# Fitting a nanobody to a mycobacterial anti-sigma factor antagonist

The target, an anti-sigma factor antagonist from Mycolicibacterium, presents a largely helical surface on which nonpolar side chains lie beside charged ones. A binder must cover the greasy parts while leaving the charges and backbone groups a partner or access to water. Here the binder is a 115-residue nanobody, with three binding loops called CDR1, CDR2 and CDR3. All structures and binding outcomes below are computed, not measured.

Target sequence: MVVLTATGVIDSTTAPALYGAAAVAVKKDPEGFVFDFTTVELLTSAGIQVLITTMRMLGPDVGFAVAADGPATSRQLETTGVTEHIGLHPTLERALDAVTGRSAQS

Starting nanobody: QVQLVESGGALVQPGGSLRLSCAASGFTSRYSLVRWYRQAPGKEREWVAGMNLVRDRTSYEDSVKGRFTISRDDARNTVYLQMNSLKPEDTAVYYCNVEGVYLYWGQGTQVTVSS

The predicted pose of the binder on its target:
Amino acid sequence: MVVLTATGVIDSTTAPALYGAAAVAVKKDPEGFVFDFTTVELLTSAGIQVLITTMRMLGPDVGFAVAADGPATSRQLETTGVTEHIGLHPTLERALDAVTGRSAQS
Amino acid sequence: QVQLVESGGALVQPGGSLRLSCAASGFTSRYSLVRWYRQAPGKEREWVAGMNLVRDRTSYEDSVKGRFTISRDDARNTVYLQMNSLKPEDTAVYYCNVEGVYLYWGQGTQVTVSS
């Protein structure tokens, strides 16, 4: 199980570091993967691309979710339609439950 | 400036071979996913082959499996598509794309297989 926590703004200047950390974690062949964005202040298109690339690096057999609960994070994911492919949960605990096969309450 | 440049496209006879190259430059972070696509005139672009550099996995569209091989040269930051036993239906413009922080496309290289 991998949990990657980010804070602050995820934009074109910070996204490369997040992507690098994600790639390192994926190389460990994790059983599940969660981005914890609950303390992210702003998620831009660059950050959304890192989520998509990470999902594609993991492949369909690895559980993958995002924890986010703010208007500049979860709403961005919802309005782009990304949540049709990536599980979005309001808390880290719920995201972990979804990835480990336990149901999260909405 | 980020660039992808495909090369190696040519006119060949059926049964012939070509090696396509996809050279990447100007990247500030490593890309992790590489794909080859092709597009014949009047048709939609179709996926041909892919390489996941992080997980060391390759995959191929059924019609090219056994004939095409994707490989890489990390020192030159270049990915290759070796195409053997070429058929007229392989005629297309071949594009590479790479994905890391961003997704980039090359401009394409023409492959023509004709008697």
């Amino acid at each position: 199980m991998v949990v990657l926590t980010a804070t602050g703004v995820i934009d074109s200047t910070t996204a490369p570091a997040l992507y690098g950390a994600a790639a390192v974690a994926v190389k460990k062949d994790p059983e599940g993967f969660v981005f914890d964005f609950t303390t992210v202040e702003l998620l831009t298109s660059a950050g959304i691309q890192v989520l998509i690339t990470t999902m594609r690096m993991l492949g369909p057999d690895v559980g993958f979710a995002v924890a986010a609960d703010g208007p500049a994070t979860s709403r961005q994911l919802e309005t782009t339609g990304v949540t049709e492919h990536i599980g979005l949960h309001p808390t880290l605990e719920r995201a972990l439950d979804a990835v480990t096969g336990r149901s999260a309450q909405s | 400036q980020v660039q992808l440049v495909e090369s190696g496209g040519a006119l060949v006879q059926p049964g012939g071979s070509l090696r396509l190259s996809c050279a990447a430059s100007g990247f500030t972070s490593r890309y992790s996913l590489v794909r080859w696509y092709r597009q014949a005139p009047g048709k939609e672009r179709e996926w041909v082959a892919g390489m996941n550099l992080v997980r060391d996995r390759t995959s191929y569209e059924d019609s090219v499996k056994g004939r095409f091989t994707i490989s890489r040269d990390d020192a030159r930051n270049t990915v290759y598509l070796q195409m053997n036993s070429l058929k007229p239906e392989d005629t297309a413009v071949y594009y590479c794309n790479v994905e890391g922080v961003y997704l980039y496309w090359g401009q394409g290289t023409q492959v023509t297989v004709s008697s």

Residues are numbered sequentially along each chain, without an antibody numbering scheme. Each mutant is built from and compared with the current lead, the best design so far.

## The loops across the helical face

The first mutant combines Ser32 to Gly and Leu33 to Gln in CDR1 with Glu99 to Gln and Gly100 to Asn in CDR3. Prediction places it far below the starting design, with no reliable bound arrangement. In the starting design, Ser32 hydrogen bonds to target Tyr19, Leu33 rests on target Arg56 and Met57, Glu99 forms a salt bridge with that arginine, and the Gly100 backbone bonds to target Thr53. A hydroxyl, a nonpolar surface and a charge disappear together, so no single replacement can be blamed.

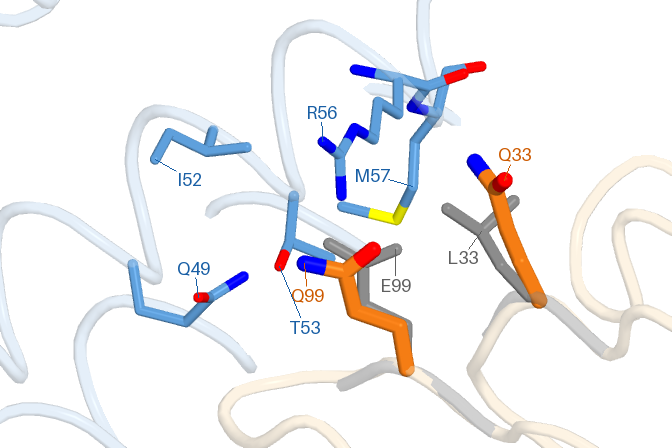
Glu99 to Gln and Leu33 to Gln, laid onto the earlier pose near target Thr53, Arg56 and Met57, with old side chains gray, new ones orange and target residues blue. Each close-up shows one of several predicted models, with close polar atoms joined by dashes; the discussion ignores those that don't recur across predictions.

The next mutant carries Ser29 to Ile and Tyr31 to Pro in CDR1, Asp56 to Glu in CDR2 and Val101 to Ile in CDR3. Its predicted binding improves, and it becomes the current lead. Tyr31 only grazes target Tyr19, whereas Pro31 lies against target Tyr19 and Ala23 and makes a backbone hydrogen bond to the tyrosine. Binder Arg30 and Ser32 lose their own bonds to it. Ile101 covers target Pro16 and Tyr19 as valine does, and binder Ile29 and Glu56 make no lasting contact. The rearranged CDR1 is a plausible source of the gain, but all four replacements move forward together.

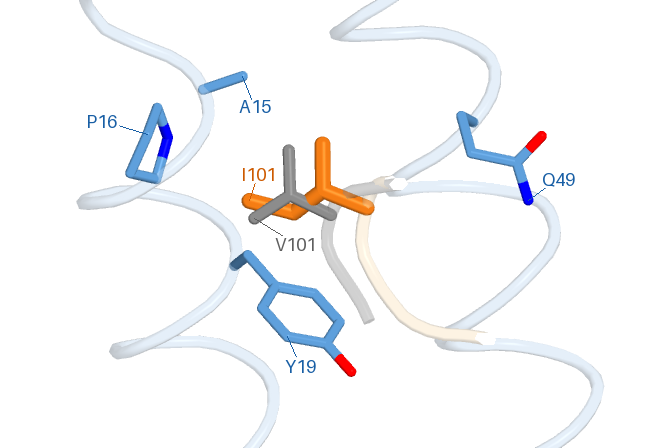
Val101 to Ile beside target Ala15, Pro16, Tyr19 and Gln49.

## Around the target's Arg56 and Met57

Leu33 to Phe, in CDR1, brings a large predicted loss, and the model cannot settle on a complex. The lead's leucine lies against target Arg56 and Met57. Phenylalanine is also hydrophobic, so its larger, flat ring may be the wrong shape for this space.

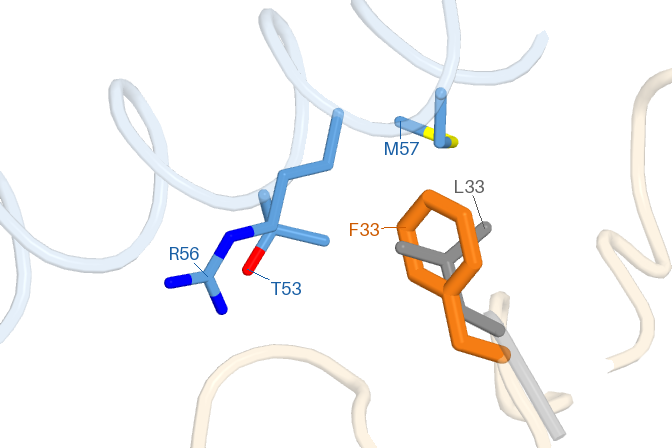
Leu33 to Phe with target Thr53, Arg56 and Met57.

I'd call Asn52 to Gln, in CDR2, a heavy loser for predicted binding, and it yields no dependable pose. The lead's asparagine hydrogen bonds to the backbone of target Met57. Glutamine offers the same amide one carbon farther out, which may overshoot a partner held in place by a helix.

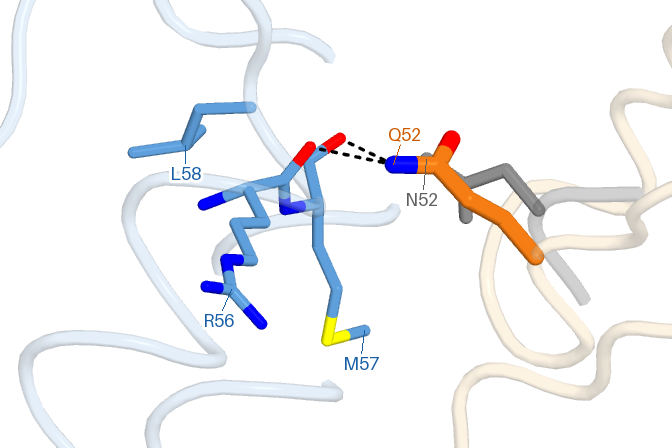
Asn52 to Gln next to target Arg56, Met57 and Leu58.

Introduced into CDR2, Arg57 to Lys leaves predicted binding about the same. Neither side chain holds a steady contact with the target, and both are positively charged, so little changes at the interface. The current lead keeps its arginine.

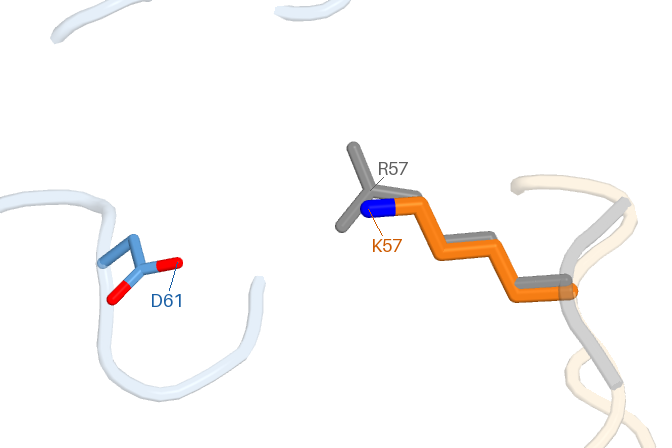
Binder Arg57 to Lys, shown with target Asp61.

## The charged edges and their neighbors

With Val54 to Trp and Arg55 to Tyr in CDR2, plus Glu99 to Asn and Gly100 to Leu in CDR3, predicted binding falls sharply and no convincing complex emerges. In the lead, Val54 nestles among target Ala23, Val26, Lys27 and Met57. Arg55 pairs with target Asp29 and Asp61, touches Val26 and Leu58, and bonds to the Leu58 backbone. The mutant removes these salt bridges and that of Glu99 while adding bulk at positions 54 and 100. Any of these changes could matter.

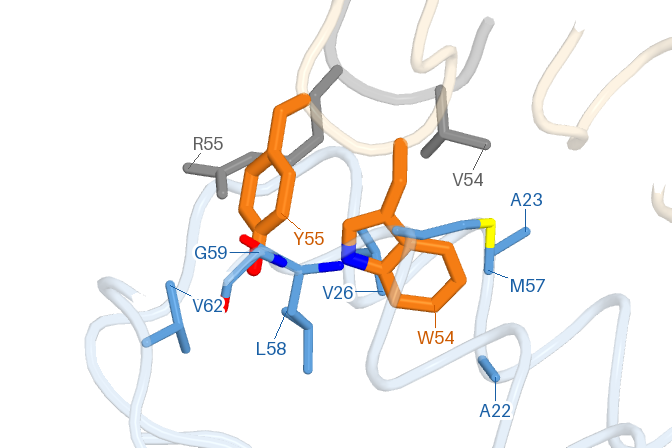
Arg55 to Tyr and Val54 to Trp, laid onto the earlier pose near target Ala23, Val26, Met57 and Leu58.

Modelling places the combination of Pro31 to Thr, Arg55 to Asn, Glu99 to Asp and Gly100 to Leu far below the current lead, without a trustworthy pose. Aspartate keeps the negative charge but has less reach toward target Arg56 and Gln49, the partners of Glu99. Asparagine cannot replace the charge of Arg55, and the proline ring against target Tyr19 is gone too. Their separate effects are unknown.

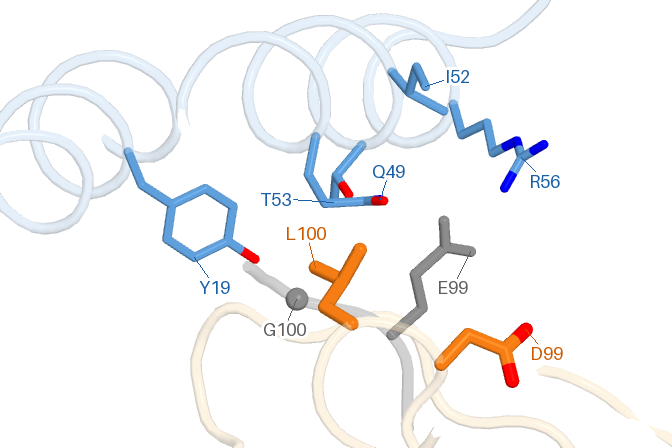
Glu99 to Asp and Gly100 to Leu, laid onto the earlier pose near target Tyr19, Gln49, Thr53 and Arg56.

## CDR1 and the nearby CDR2 contact

For Leu33 to Gln alone, predicted binding deteriorates greatly, and the nanobody finds no clear position. Glutamine is close to leucine in size but puts a polar amide against target Met57 and Arg56. Burying an amide without good hydrogen-bond partners is costly, which may explain the result.

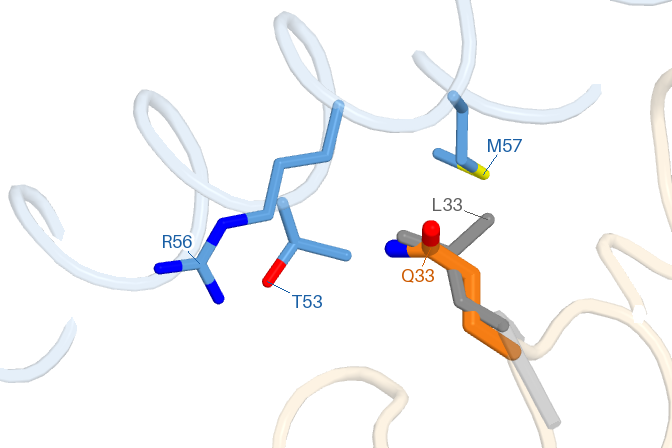
Leu33 to Gln with target Thr53, Arg56 and Met57.

Pro31 to Ala produces a large loss in predicted binding and leaves the complex unresolved. Alanine has less surface to offer target Tyr19 and Ala23, and it frees a backbone that proline restrains. The ring probably both packs and shapes CDR1 in this lead.

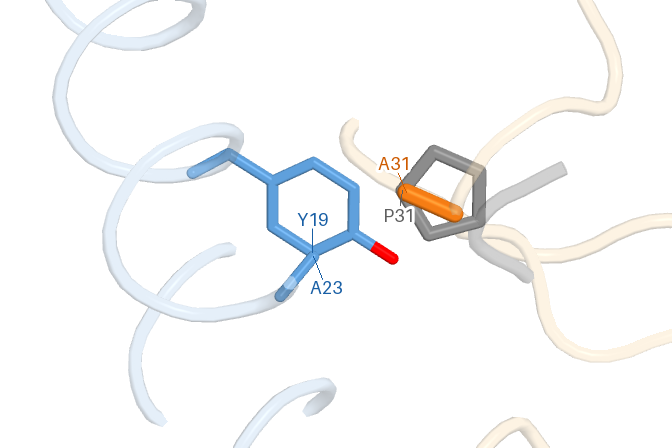
Pro31 to Ala beside target Tyr19 and Ala23.

Another mutant joins Arg30 to Tyr, Pro31 to Leu, Arg55 to Ser and Tyr102 to Gly. I'd expect it to bind far less well, and it has no credible pose. In the lead, Arg30 has no stable contact and CDR3's Tyr102 merely brushes target Ser12. Losing the proline ring or the Arg55 salt bridges is the likelier cause, though neither is isolated here.

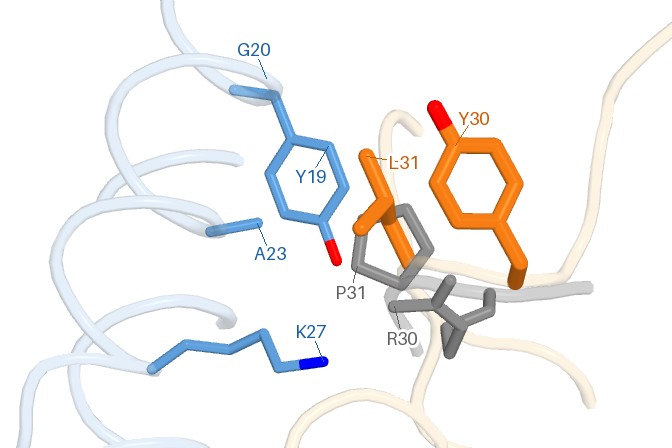
Pro31 to Leu and Arg30 to Tyr near target Tyr19, Gly20, Ala23 and Lys27.

Built into the current lead, Asn52 to Trp greatly loosens predicted binding, with no well-defined complex. A small amide bonded to the target's Met57 backbone gives way to a bulky double ring, which probably cannot fit so close to the helix.

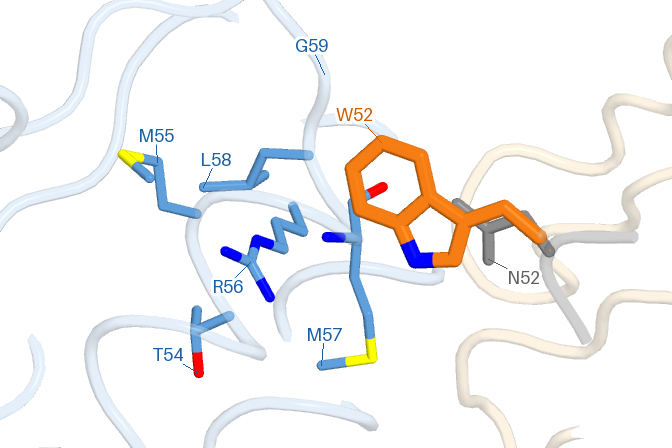
Asn52 to Trp, laid onto the earlier pose near target Arg56, Met57 and Leu58.

With Leu33 to Thr in place, predicted binding drops steeply and the pose becomes uncertain. Threonine is shorter and more polar, so it probably covers target Arg56 and Met57 poorly. Together with the Phe and Gln mutants, this suggests that the position needs both leucine's shape and its nonpolar character.

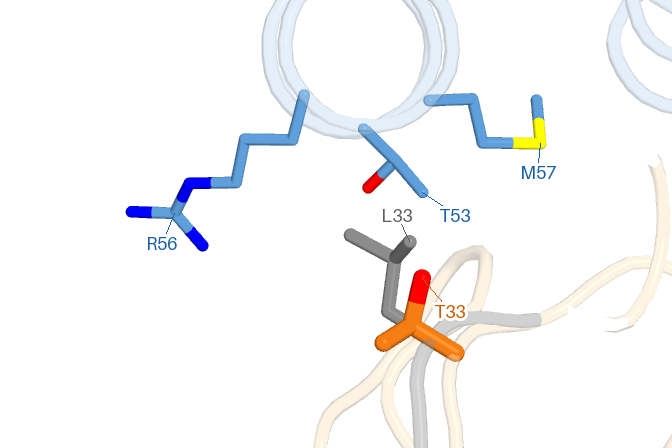
Leu33 to Thr with target Thr53, Arg56 and Met57.

## The patch around the target's Tyr19

The calculation places Gly100 to Thr, in CDR3, above the current lead, and this mutant takes over. Threonine retains glycine's backbone hydrogen bond to target Thr53 and adds packing against target Tyr19. Neighboring Ile101 also gains contacts with target Ala15 and Val50. A small branched side chain seems to fill spare room and help seat the loop. The earlier Asn and Leu at position 100 came with other replacements, so their own effects remain unclear.

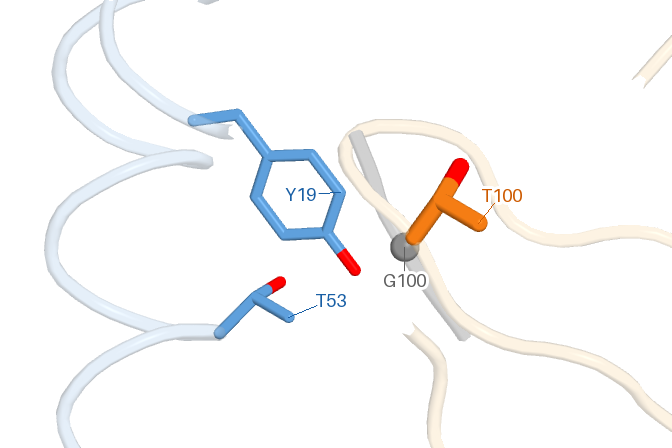
Gly100 to Thr with target Tyr19 and Thr53.

For the mutant with Thr28 to Ser, Pro31 to Leu, Ser32 to Gly and Glu56 to Asp, predicted binding worsens greatly, and no firm pose appears. Binder Thr28 and Glu56 have no steady contacts in the lead, and Ser32 only skims target Tyr19. Suspicion falls on the loss of Pro31, consistent with the alanine mutant, although glycine could also loosen CDR1.

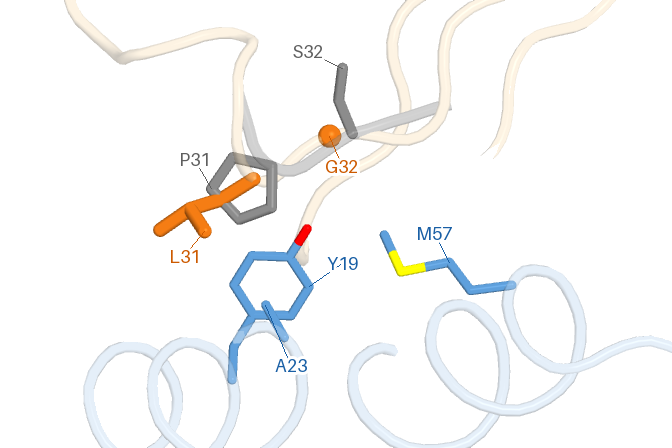
Pro31 to Leu and Ser32 to Gly near target Tyr19, Ala23 and Met57.

Ile101 to Val, which restores the starting residue, gives a predicted loss. Isoleucine touches target Ala15, Pro16, Tyr19 and Val50, while valine reaches only the last two. In this lead, one extra carbon appears to help span the nonpolar patch, and Ile101 stays.

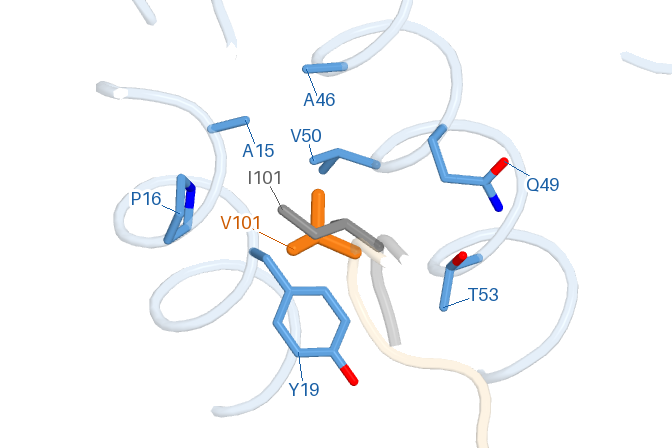
Ile101 to Val among target residues including Ala15, Pro16, Tyr19 and Val50.

## The Lys27 flank and the helix contacts

I'd call Arg30 to Tyr, on its own in CDR1, a predicted winner, and it becomes the current lead. Arginine makes no lasting contact, and tyrosine only just reaches target Lys27, so contacts do little to explain the gain. Removing a positive charge near that lysine may help. The same replacement appears in an earlier, poorly ranked combination, showing how a group can conceal a useful member.

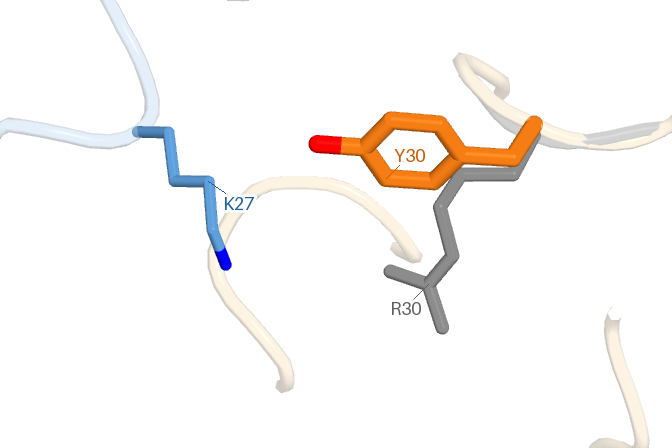
Arg30 to Tyr beside target Lys27.

Engineered into this lead, Asn52 to Val weakens predicted binding. Valine touches target Met57 but cannot hydrogen bond to its backbone. Binder Arg57 gains bonds to the backbone of target Arg56, Met57 and Leu58, but Pro31 loses its bond to target Tyr19, and Val54 slips off target Val26 and Met57. A small residue evidently still permits a modelled complex, while asparagine seems to align the loops better. The lead keeps Asn52.

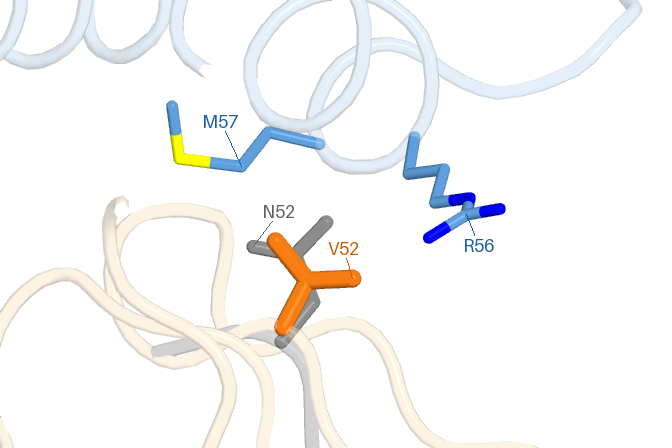
Asn52 to Val next to target Arg56 and Met57.

With Tyr30 to Gln, Asn52 to Tyr, Val54 to Tyr and Arg57 to Lys together, predicted binding falls a long way, leaving no reliable pose. Binder Tyr30 and Arg57 touch the target only lightly in the lead. The likelier trouble is two aromatic rings where compact Asn52 and Val54 meet target Met57, though the combination cannot establish this.

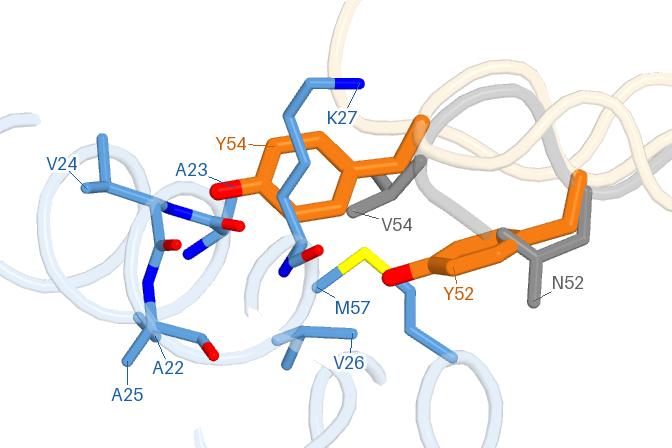
Val54 to Tyr and Asn52 to Tyr, laid onto the earlier pose near target Ala23, Val26, Lys27 and Met57.

Prediction puts the mutant with Leu33 to Asp, Val54 to Leu, Thr100 to Asn and Ile101 to Thr far below the current lead, with its placement undetermined. Aspartate might pair with target Arg56, but it also brings charge against target Met57. Both CDR3 replacements make the surface facing target Tyr19 more polar, and leucine enlarges the side chain facing target Val26. The individual costs cannot be separated.

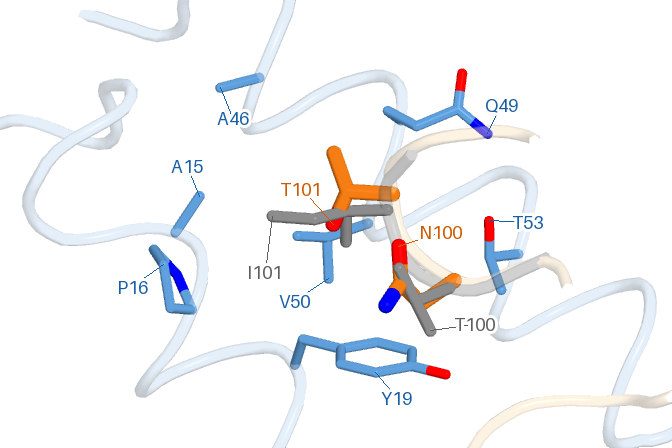
Ile101 to Thr and Thr100 to Asn, laid onto the earlier pose near target Pro16, Tyr19, Val50 and Thr53.

## The complete interface

The best design overall carries Ser29 to Ile, Arg30 to Tyr, Tyr31 to Pro, Asp56 to Glu, Gly100 to Thr and Val101 to Ile. It is predicted to bind far better than the starting nanobody, with moderate confidence in the modelled interface.

Final nanobody: QVQLVESGGALVQPGGSLRLSCAASGFTIYPSLVRWYRQAPGKEREWVAGMNLVRERTSYEDSVKGRFTISRDDARNTVYLQMNSLKPEDTAVYYCNVETIYLYWGQGTQVTVSS

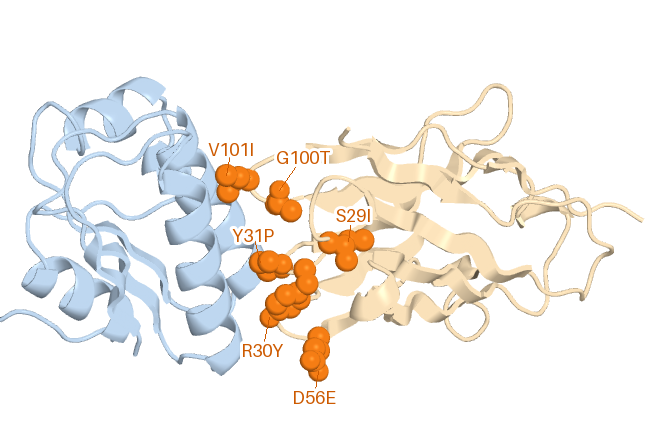
The final complex, with the target pale blue, the binder pale orange and side chains that differ from the start as orange spheres.

The predictions favor close, mostly nonpolar packing around target Tyr19. Binder Pro31 meets it from CDR1, Thr100 adds a small side chain while bonding to target Thr53 through its backbone, and Ile101 extends the cover to target Ala15, Pro16 and Val50. Around target Met57, they favor leucine at binder position 33 and a short hydrogen-bonding amide at 52. Compact Val54 completes this packing, though it is never varied alone.

At the edges, the model pairs opposite charges: binder Arg55 with target Asp29 and Asp61, Glu99 with target Arg56, and, in the final complex, Glu56 with target Lys27. These pairs look worth keeping, but no single replacement tests them. On the periphery, tyrosine is preferred to arginine at binder position 30, while position 57 accepts either arginine or lysine.

The predictions argue against polar or aromatic replacements at binder position 33, larger side chains or loss of the hydrogen bond at 52, and trimming Pro31 or Ile101.